Engineer: The target is a cyanobacterial DUF433 domain-containing protein: MQPFTRITCDSEFMAGKPCIRHLPITVETIISMMASHYSTAEIRQTYPELEEADFKEVIAYAKWRIQETNPIDIGNKKVEKICESAT

The starting binder is an antibody Fv, with its heavy chain (HC) and light chain (LC) each numbered sequentially: VH: QVQLVQSGAEVRKPGASVKVSCKASGDTSNIPGISWVRQAPGQGLEWMGGIFPVLDMTNYAQAFQGRVTITANESTSTAYMELSSLRSEDTAIYYCARLTIEHFILDYWGAGTLVTVSS VL: DIQMTQSPSTLSASIGDRVTITCRASEGIYNDLAWYQQKPGKAPKLLIYKASTLQSGAPSRFSGSGSGTDFTLTISSLQPDDFATYYCQQNYEFPLTFGGGTKLEIK

This is the structural model for those sequences.
């Protein structure tokens, strides 16, 4: 089980998208900004509510999601259903 | 919004390699990853692999493992797909597409690059 | 790898018809299924994701249903713009895999 205490999924908030600490800031938004060369300092200028530990957990969560979809028998693709898409 | 501009058509002989580029332009702040999909003439879509550059993670379909290399240059917002040991059955249109993390969907696509392998 | 089987491979229909296309996964994929539309000479276009969520900008006559292994794409009243090839894709696990496609032709 991966304890992602800073990642929240609430089907009634942001369409169930994985968010940082119930803030209207999604994991995908943060990863996409990093991929566009925004530093964590620059991201915090846009989203001053973010903490340094949030970025570490966002990265860990995204990696965990991708590893859980890998077919090399990680053994437990569904160990923790922290976030499911709202529908 | 985001635009994915692919390199031009390529012609190669069997046994050679080809490298196709996919440059993101416009609003690039929404590209967490890039996927590559090919389509042989008259055939269906075949997923080749994808990359999430900021996570340093790359995934390949088993059929292409060992022959395909997917890379990215974040400073130029460009992804690359290189296919080696080409055969005539590798003749296809090669697409890049934005690969999302939330649902792993391909929600925006480049126009494609025709690669022709003939002796 | 998860194999995706589409049927039919070719479908002939008239404008105004209700059209149903099916997709079956070789193992359970929950609702991690997308539908794409492709017209000749063009790149595919995302139509539906999460089995039933309509992509922004897609016509409301398109709908998706199903979960687990059996999925359908429905066009409630076929329009001239809908003659294309449709692909399903599972996004439950890597490698992402496509169905073989369904070519929708004018009758």
């Amino acid at each position: 089980m991966q304890p992602f205490t800073r990642i929240t999924c609430d089907s009634e908030f942001m369409a169930g998208k994985p968010c940082i600490r119930h803030l209207p800031i999604t994991v995908e938004t943060i990863i996409s900004m990093m991929a566009s060369h925004y530093s964590t300092a620059e991201i915090r200028q846009t989203y001053p509510e973010l903490e340094e530990a949030d970025f570490k957990e966002v990265i860990a969560y995204a990696k965990w999601r991708i590893q859980e979809t890998n077919p090399i028998d990680i053994g437990n693709k569904k160990v923790e259903k922290i976030c499911e898409s709202a529908t | 919004q985001v635009q994915l501009v692919q390199s031009g058509a390529e012609v190669r002989k069997p046994g050679a390699s080809v490298k196709v580029s996919c440059k993101a332009s416009g609003d690039t702040s929404n590209i967490p990853g890039i996927s590559w999909v090919r389509q042989a003439p008259g055939q269906g879509l075949e997923w080749m692999g994808g990359i999430f550059p900021v996570l340093d993670m790359t995934n390949y379909a088993q059929a292409f493992q060992g022959r395909v290399t997917i890379t990215a240059n974040e400073s130029t917002s460009t992804a690359y797909m290189e296919l080696s040991s080409l055969r005539s059955e590798d003749t296809a249109i090669y697409y890049c597409a934005r690969l999302t993390i939330e649902h792993f969907i391909l929600d925006y696509w480049g126009a494609g690059t025709l690669v022709t392998v003939s002796s | 790898d998860i194999q995706m089987t589409q049927s039919p491979s070719t479908l002939s229909a008239s404008i105004g018809d209700r059209v149903t296309i099916t997709c079956r996964a070789s193992e359970g994929i929950y609702n991690d299924l997308a539908w794409y539309q492709q017209k000749p000479g063009k790149a595919p276009k995302l139509l539906i994701y999460k089995a039933s969520t309509l992509q922004s900008g897609a016509p409301s006559r398109f709908s998706g249903s199903g979960s687990g292994t059996d999925f359908t794409l429905t066009i409630s009243s076929l329009q001239p713009d809908d003659f294309a090839t449709y692909y399903c894709q599972q996004n439950y696990e890597f490698p992402l895999t496509f169905g073989g496609g369904t070519k929708l032709e004018i009758k």

Where does it sit?

Analyst: Against helices bearing target E28, I31, A35 and I59 through I66, plus nearby loops. Binder residues carry HC or LC; all others are the target's. Nothing here is measured: structures and binding effects alike are model predictions.

Engineer: The first mutant is HC S29T+F52I with LC Y30F+T53L. HC S29 hydrogen-bonds to S36, HC F52 rests on I66, and both LC residues are peripheral. Is predicted binding unaffected?

Analyst: No, it drops, and no reliable pose emerges. Losing the ring against I66 may contribute.

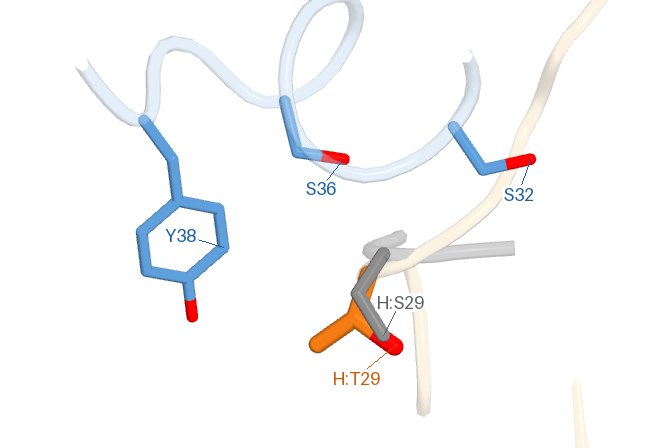
HC S29T overlaid on the starting pose near target S32, S36 and Y38, with the old side chain gray, the new orange and the target blue. These views use one predicted model apiece and draw its polar contacts as dashes; the text counts only contacts that most of the models share.

Engineer: Take HC F52Y+T100Y+E102D+H103F. In order, the old residues meet I66, graze E28, contact K17, E28 and R65, and hydrogen-bond to S85. Is this a predicted improvement?

Analyst: Yes, and it becomes the baseline. The pose shifts, giving up hydrogen bonds to S36. HC Y52 keeps I66, HC Y100 hydrogen-bonds to K17 and lies against E28, HC D102 bonds to E28's backbone, and HC F103 covers G16 and K17. Together they probably seat CDR-H3 better.

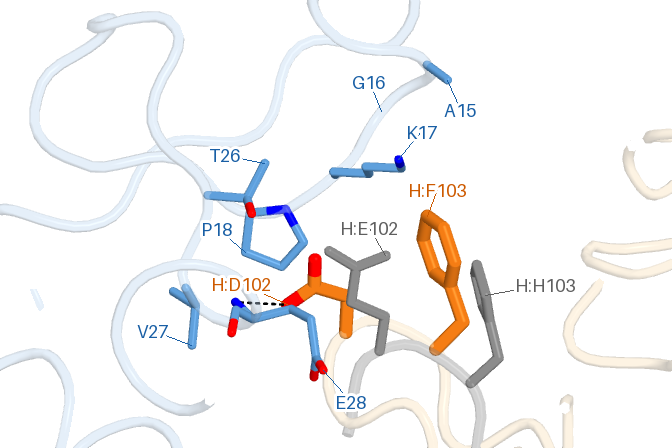
HC E102D+H103F beside target G16, K17, P18 and E28.

Engineer: In HC M57Q+R98N+Y100F+F104R, HC M57 spans K63, I66 and Q67, HC R98 brushes E28, HC Y100 bonds to K17, and HC F104 leans on R65 and I66. Better, worse or tie?

Analyst: Far worse in the prediction, with no dependable placement. Removing a hydrogen-bonding hydroxyl and making two hydrophobic contacts polar could each hurt.

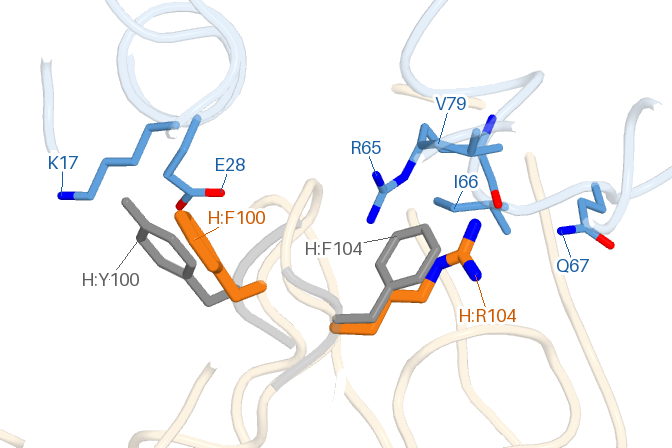
HC F104R+Y100F overlaid on the baseline pose near target K17, E28, R65 and I66.

Engineer: Characterise HC Y52F+V54I. HC Y52 touches I66, while HC V54 nestles against M34 and A35.

Analyst: Strongly unfavourable for predicted binding, and the pose is uncertain. Isoleucine may crowd the helix, though the starting design accommodates HC F52 and the contacts don't settle the cause.

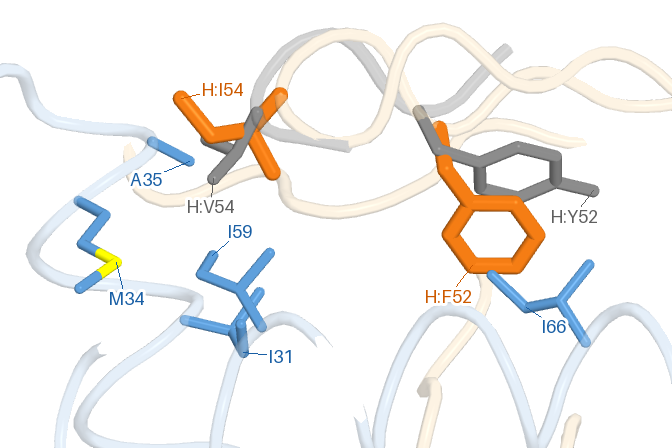
HC V54I+Y52F near target M34, A35 and I66.

Engineer: Consider HC I31T+N59F+R98Q with LC E93D. The HC residues only skim A35, I66 and E28 respectively, and LC E93 has no stable partner. Would binding stay unchanged?

Analyst: No, it is predicted to fall sharply, without a trustworthy pose. Such light contacts don't explain that; these residues may support loop shape.

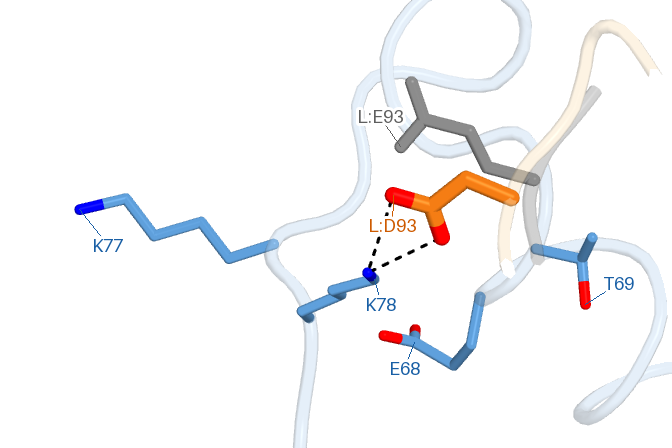
LC E93D near target E68, T69 and K78.

Engineer: Does HC L55A+R98H+F104R improve things? HC L55 fits against I59, A62 and K63, HC R98 grazes E28, and HC F104 covers R65 and I66.

Analyst: No, a predicted regression. HC A55 no longer reaches I59, and HC H98 stays marginal. HC R104 bonds to R65's backbone but brings like charges together, and CDR-H3 loses hydrogen bonds to K17 and E28. Thinner packing and repulsion plausibly contribute.

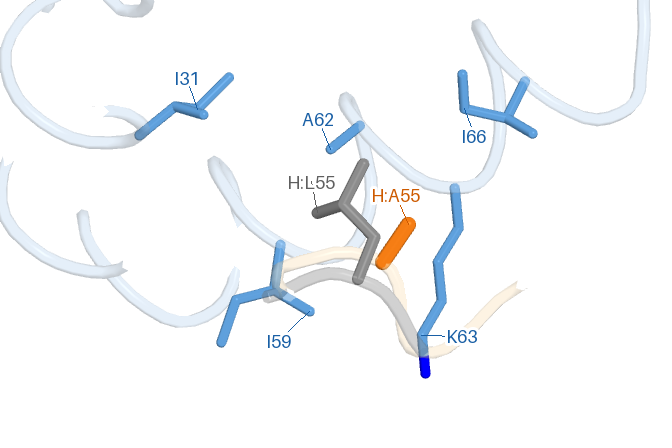
HC L55A near target I59, A62 and K63.

Engineer: How would you tag HC G33L with LC E93F+F94N? Of the old residues, only LC F94 has a steady contact, with I66.

Analyst: Better, by prediction, so this is the new baseline. LC F93 lies along E68 through P71, LC N94 hydrogen-bonds to the backbones of I66 and E68, and HC L33 just reaches I31. A ring beside a polar amide seems to suit this loop and its exposed backbone.

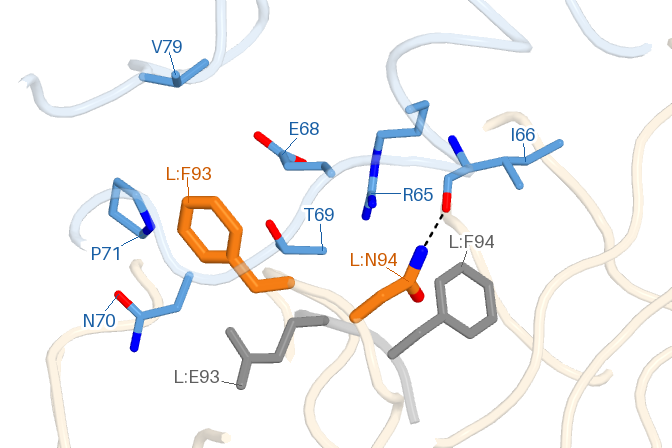
LC F94N+E93F beside target I66, E68, T69, N70 and P71.

Engineer: What is the effect of HC N30R+M57L+D102E with LC N94F? HC N30 meets S36, HC M57 meets K63, I66 and Q67, HC D102 bonds to T26 and E28, and LC N94 bonds to I66 and E68.

Analyst: Predicted binding suffers badly, and no pose is convincing. Phenylalanine cannot make asparagine's side-chain hydrogen bond, and glutamate may overshoot aspartate's niche, but neither is isolated.

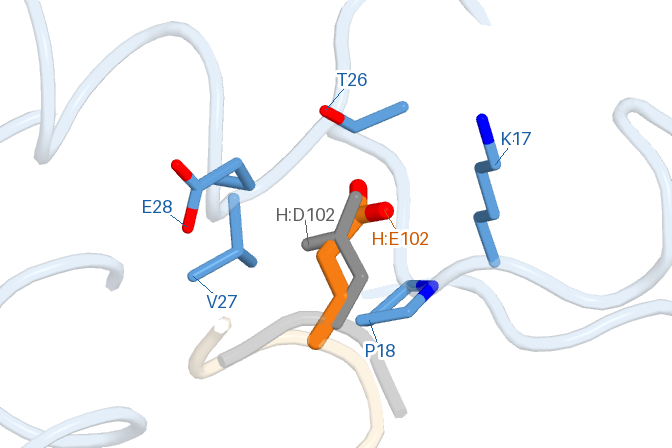
HC D102E overlaid on the baseline pose near target K17, P18, T26 and E28.

Engineer: HC T28 grazes S36 and HC N30 rests against it. Would HC T28Y+N30G leave binding unaffected?

Analyst: No, predicted binding rises, and the baseline takes both substitutions. HC Y28 skims S32, A35 and S36, and HC G30 skims A35 and H37. Those contacts explain little; glycine may let CDR-H1 bend more comfortably.

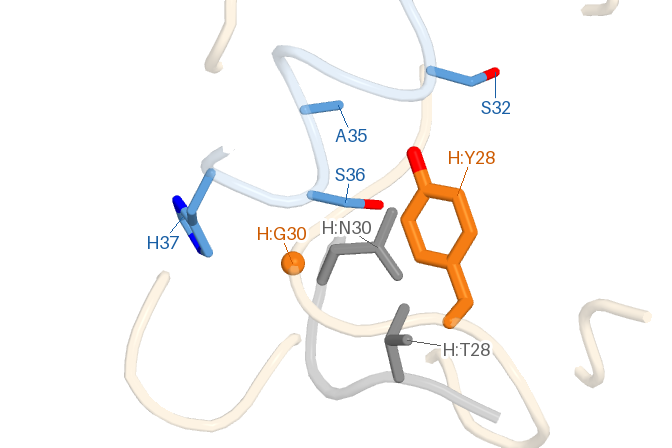
HC N30G+T28Y near target S32, A35, S36 and H37.

Engineer: Is HC Y100T+F104N an improvement? The old rings engage K17 and E28, and R65 and I66, respectively.

Analyst: No, the prediction shows a regression. HC T100 loses K17 and hardly reaches E28, while HC N104 hydrogen-bonds to T69. That bond apparently cannot replace the broad aromatic surfaces.

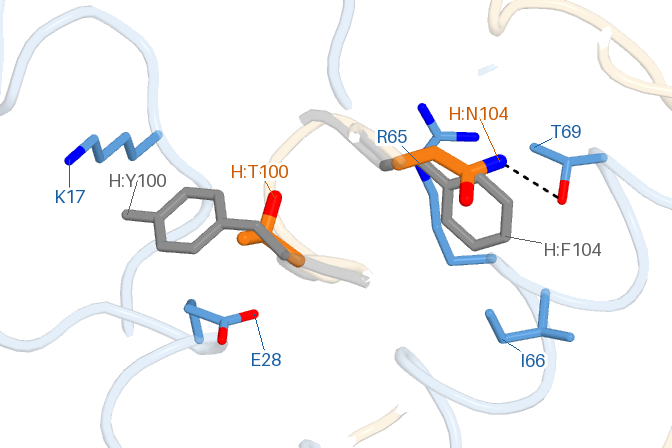
HC F104N+Y100T near target K17, E28, R65, I66 and T69.

Engineer: Tag HC S29G+M57D+F104S. HC S29 brushes S36, while HC M57 and HC F104 both press on I66 and its neighbours.

Analyst: Much worse as modelled, with no credible pose. Short polar side chains probably leave I66 poorly covered.

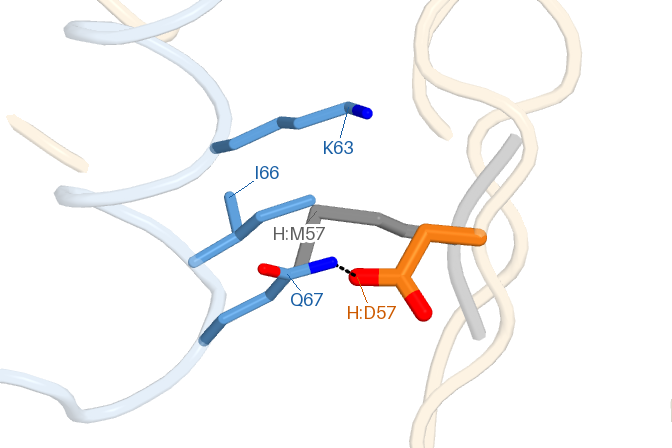
HC M57D near target K63, I66 and Q67.

Engineer: Characterise HC Y52W+F103D, where HC Y52 contacts I66 and HC F103 contacts G16 and K17.

Analyst: Very unfavourable for computed binding. HC W52 keeps I66 and HC D103 forms a salt bridge with K17, but HC Y100 loses its K17 bond and HC L55 loses K63. An exposed charge pair may not repay lost packing, or tryptophan may displace its neighbours.

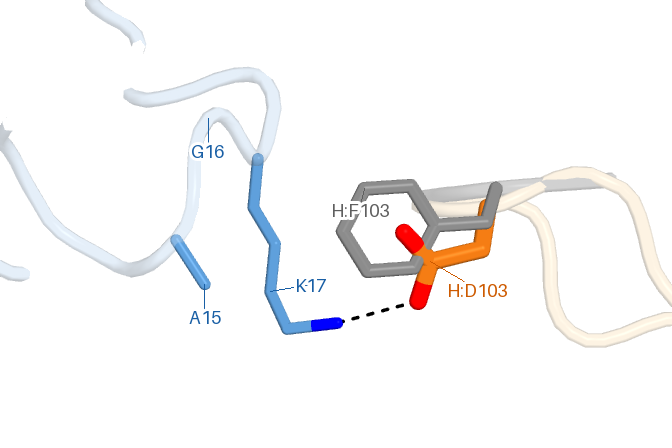
HC F103D beside target A15, G16 and K17.

Engineer: Is HC S29G+D102E neutral for binding? HC S29 grazes S36; HC D102 tucks against K17 and P18, bonding to T26 and E28's backbone.

Analyst: No, predicted binding drops steeply. HC G29 remains peripheral, HC E102 only brushes P18 and R65, and HC Y100 and HC I101 lose their hydrogen bonds. Glutamate fits the starting pose, but its extra methylene seems too long for this one.

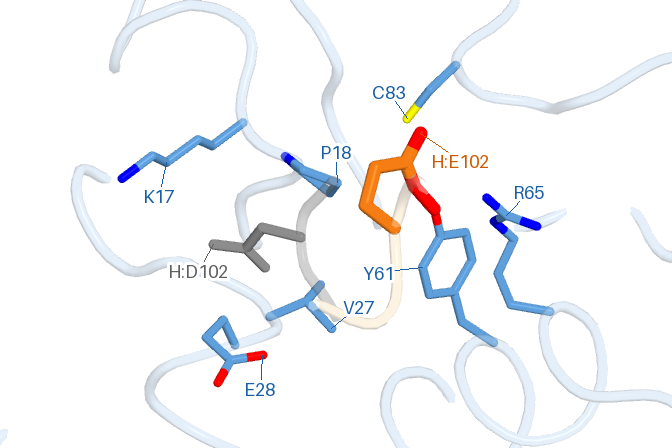
HC D102E near target K17, P18, E28 and R65.

Engineer: Does HC L99I+Y100D improve binding? HC L99 skims E28 and I66, and HC Y100 bonds to K17 while lying against E28.

Analyst: No, a large predicted regression. HC I99 still skims E28, while HC D100 lacks the K17 bond and puts a negative charge beside E28. Repulsion is a likely contributor.

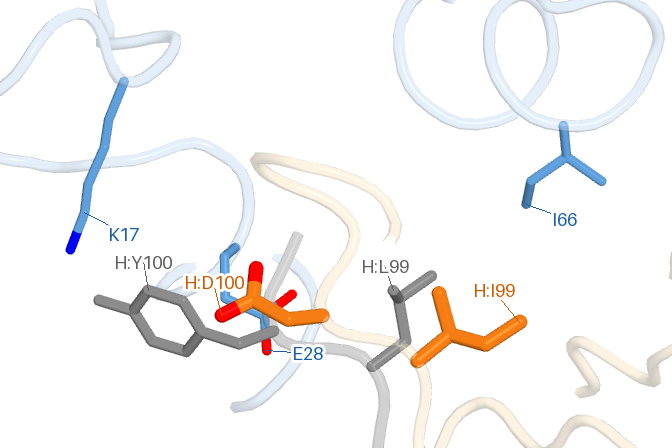
HC Y100D+L99I near target K17, E28 and I66.

Engineer: Better, worse or tie for HC F103Y with LC T53N? HC F103 lies on G16 and K17, and LC T53 has no lasting contact.

Analyst: Better in the prediction, and both join the baseline. HC Y103 keeps K17 and adds a hydrogen bond to A15's backbone, while LC N53 stays unengaged. The hydroxyl is the likelier cause, though it isn't tested alone.

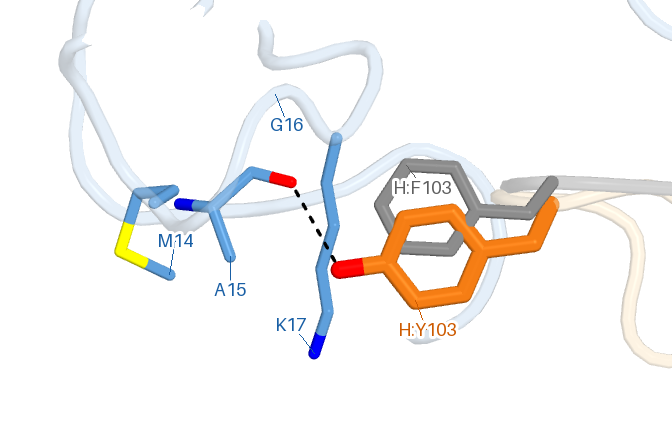
HC F103Y beside target A15, G16 and K17.

Engineer: Characterise HC Y52R+N59R+R98K. HC Y52 rests on I66, HC N59 now bonds to its backbone, and HC R98 now forms a salt bridge with E28.

Analyst: Predicted binding suffers greatly, and the pose is unresolved. Added arginines probably suit neither hydrophobic I66 nor nearby positive K63.

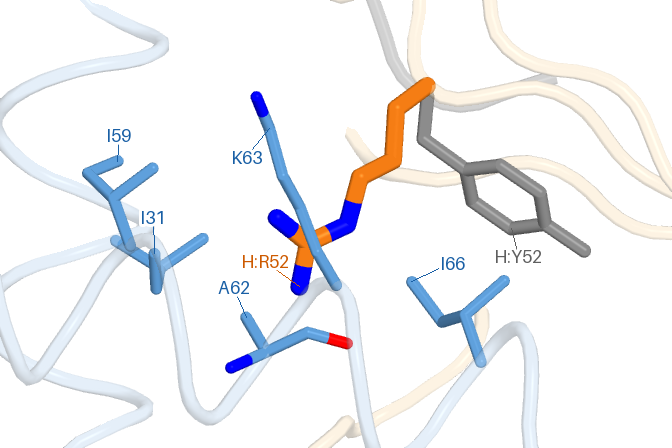
HC Y52R overlaid on the baseline pose near target A62, K63 and I66.

Engineer: Which design is best overall?

Analyst: The one carrying HC T28Y+N30G+G33L+F52Y+T100Y+E102D+H103Y and LC T53N+E93F+F94N. It is predicted to bind far better than the start, with a confidently modelled interface: VH: QVQLVQSGAEVRKPGASVKVSCKASGDYSGIPLISWVRQAPGQGLEWMGGIYPVLDMTNYAQAFQGRVTITANESTSTAYMELSSLRSEDTAIYYCARLYIDYFILDYWGAGTLVTVSS VL: DIQMTQSPSTLSASIGDRVTITCRASEGIYNDLAWYQQKPGKAPKLLIYKASNLQSGAPSRFSGSGSGTDFTLTISSLQPDDFATYYCQQNYFNPLTFGGGTKLEIK

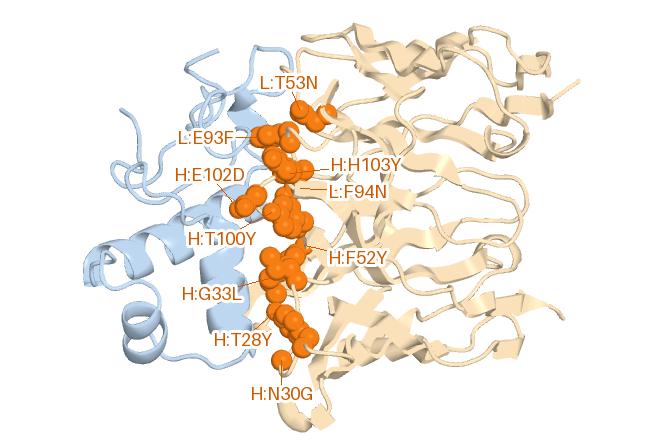
The final complex, with the target pale blue, the binder pale orange and side chains that differ from the start as orange spheres.

Engineer: What does this target want from a binder?

Analyst: The predictions favour hydrophobic cover for its helices: HC V54 on M34 and A35, HC L55 on I59 and A62, and HC Y52, HC M57, HC I101 and HC F104 around I66. Near K17 and E28, they favour tyrosines at HC 100 and HC 103 that both pack and hydrogen-bond, a short aspartate at HC 102, and HC R98 pairing with E28. The E68 loop suits an aromatic at LC 93 and asparagine at LC 94.

They argue against trading those rings for small or charged residues, lengthening HC D102, or placing an acid at HC 100 or arginine at HC 104 beside like charges. Since every mutant combines substitutions, these individual preferences remain inferences.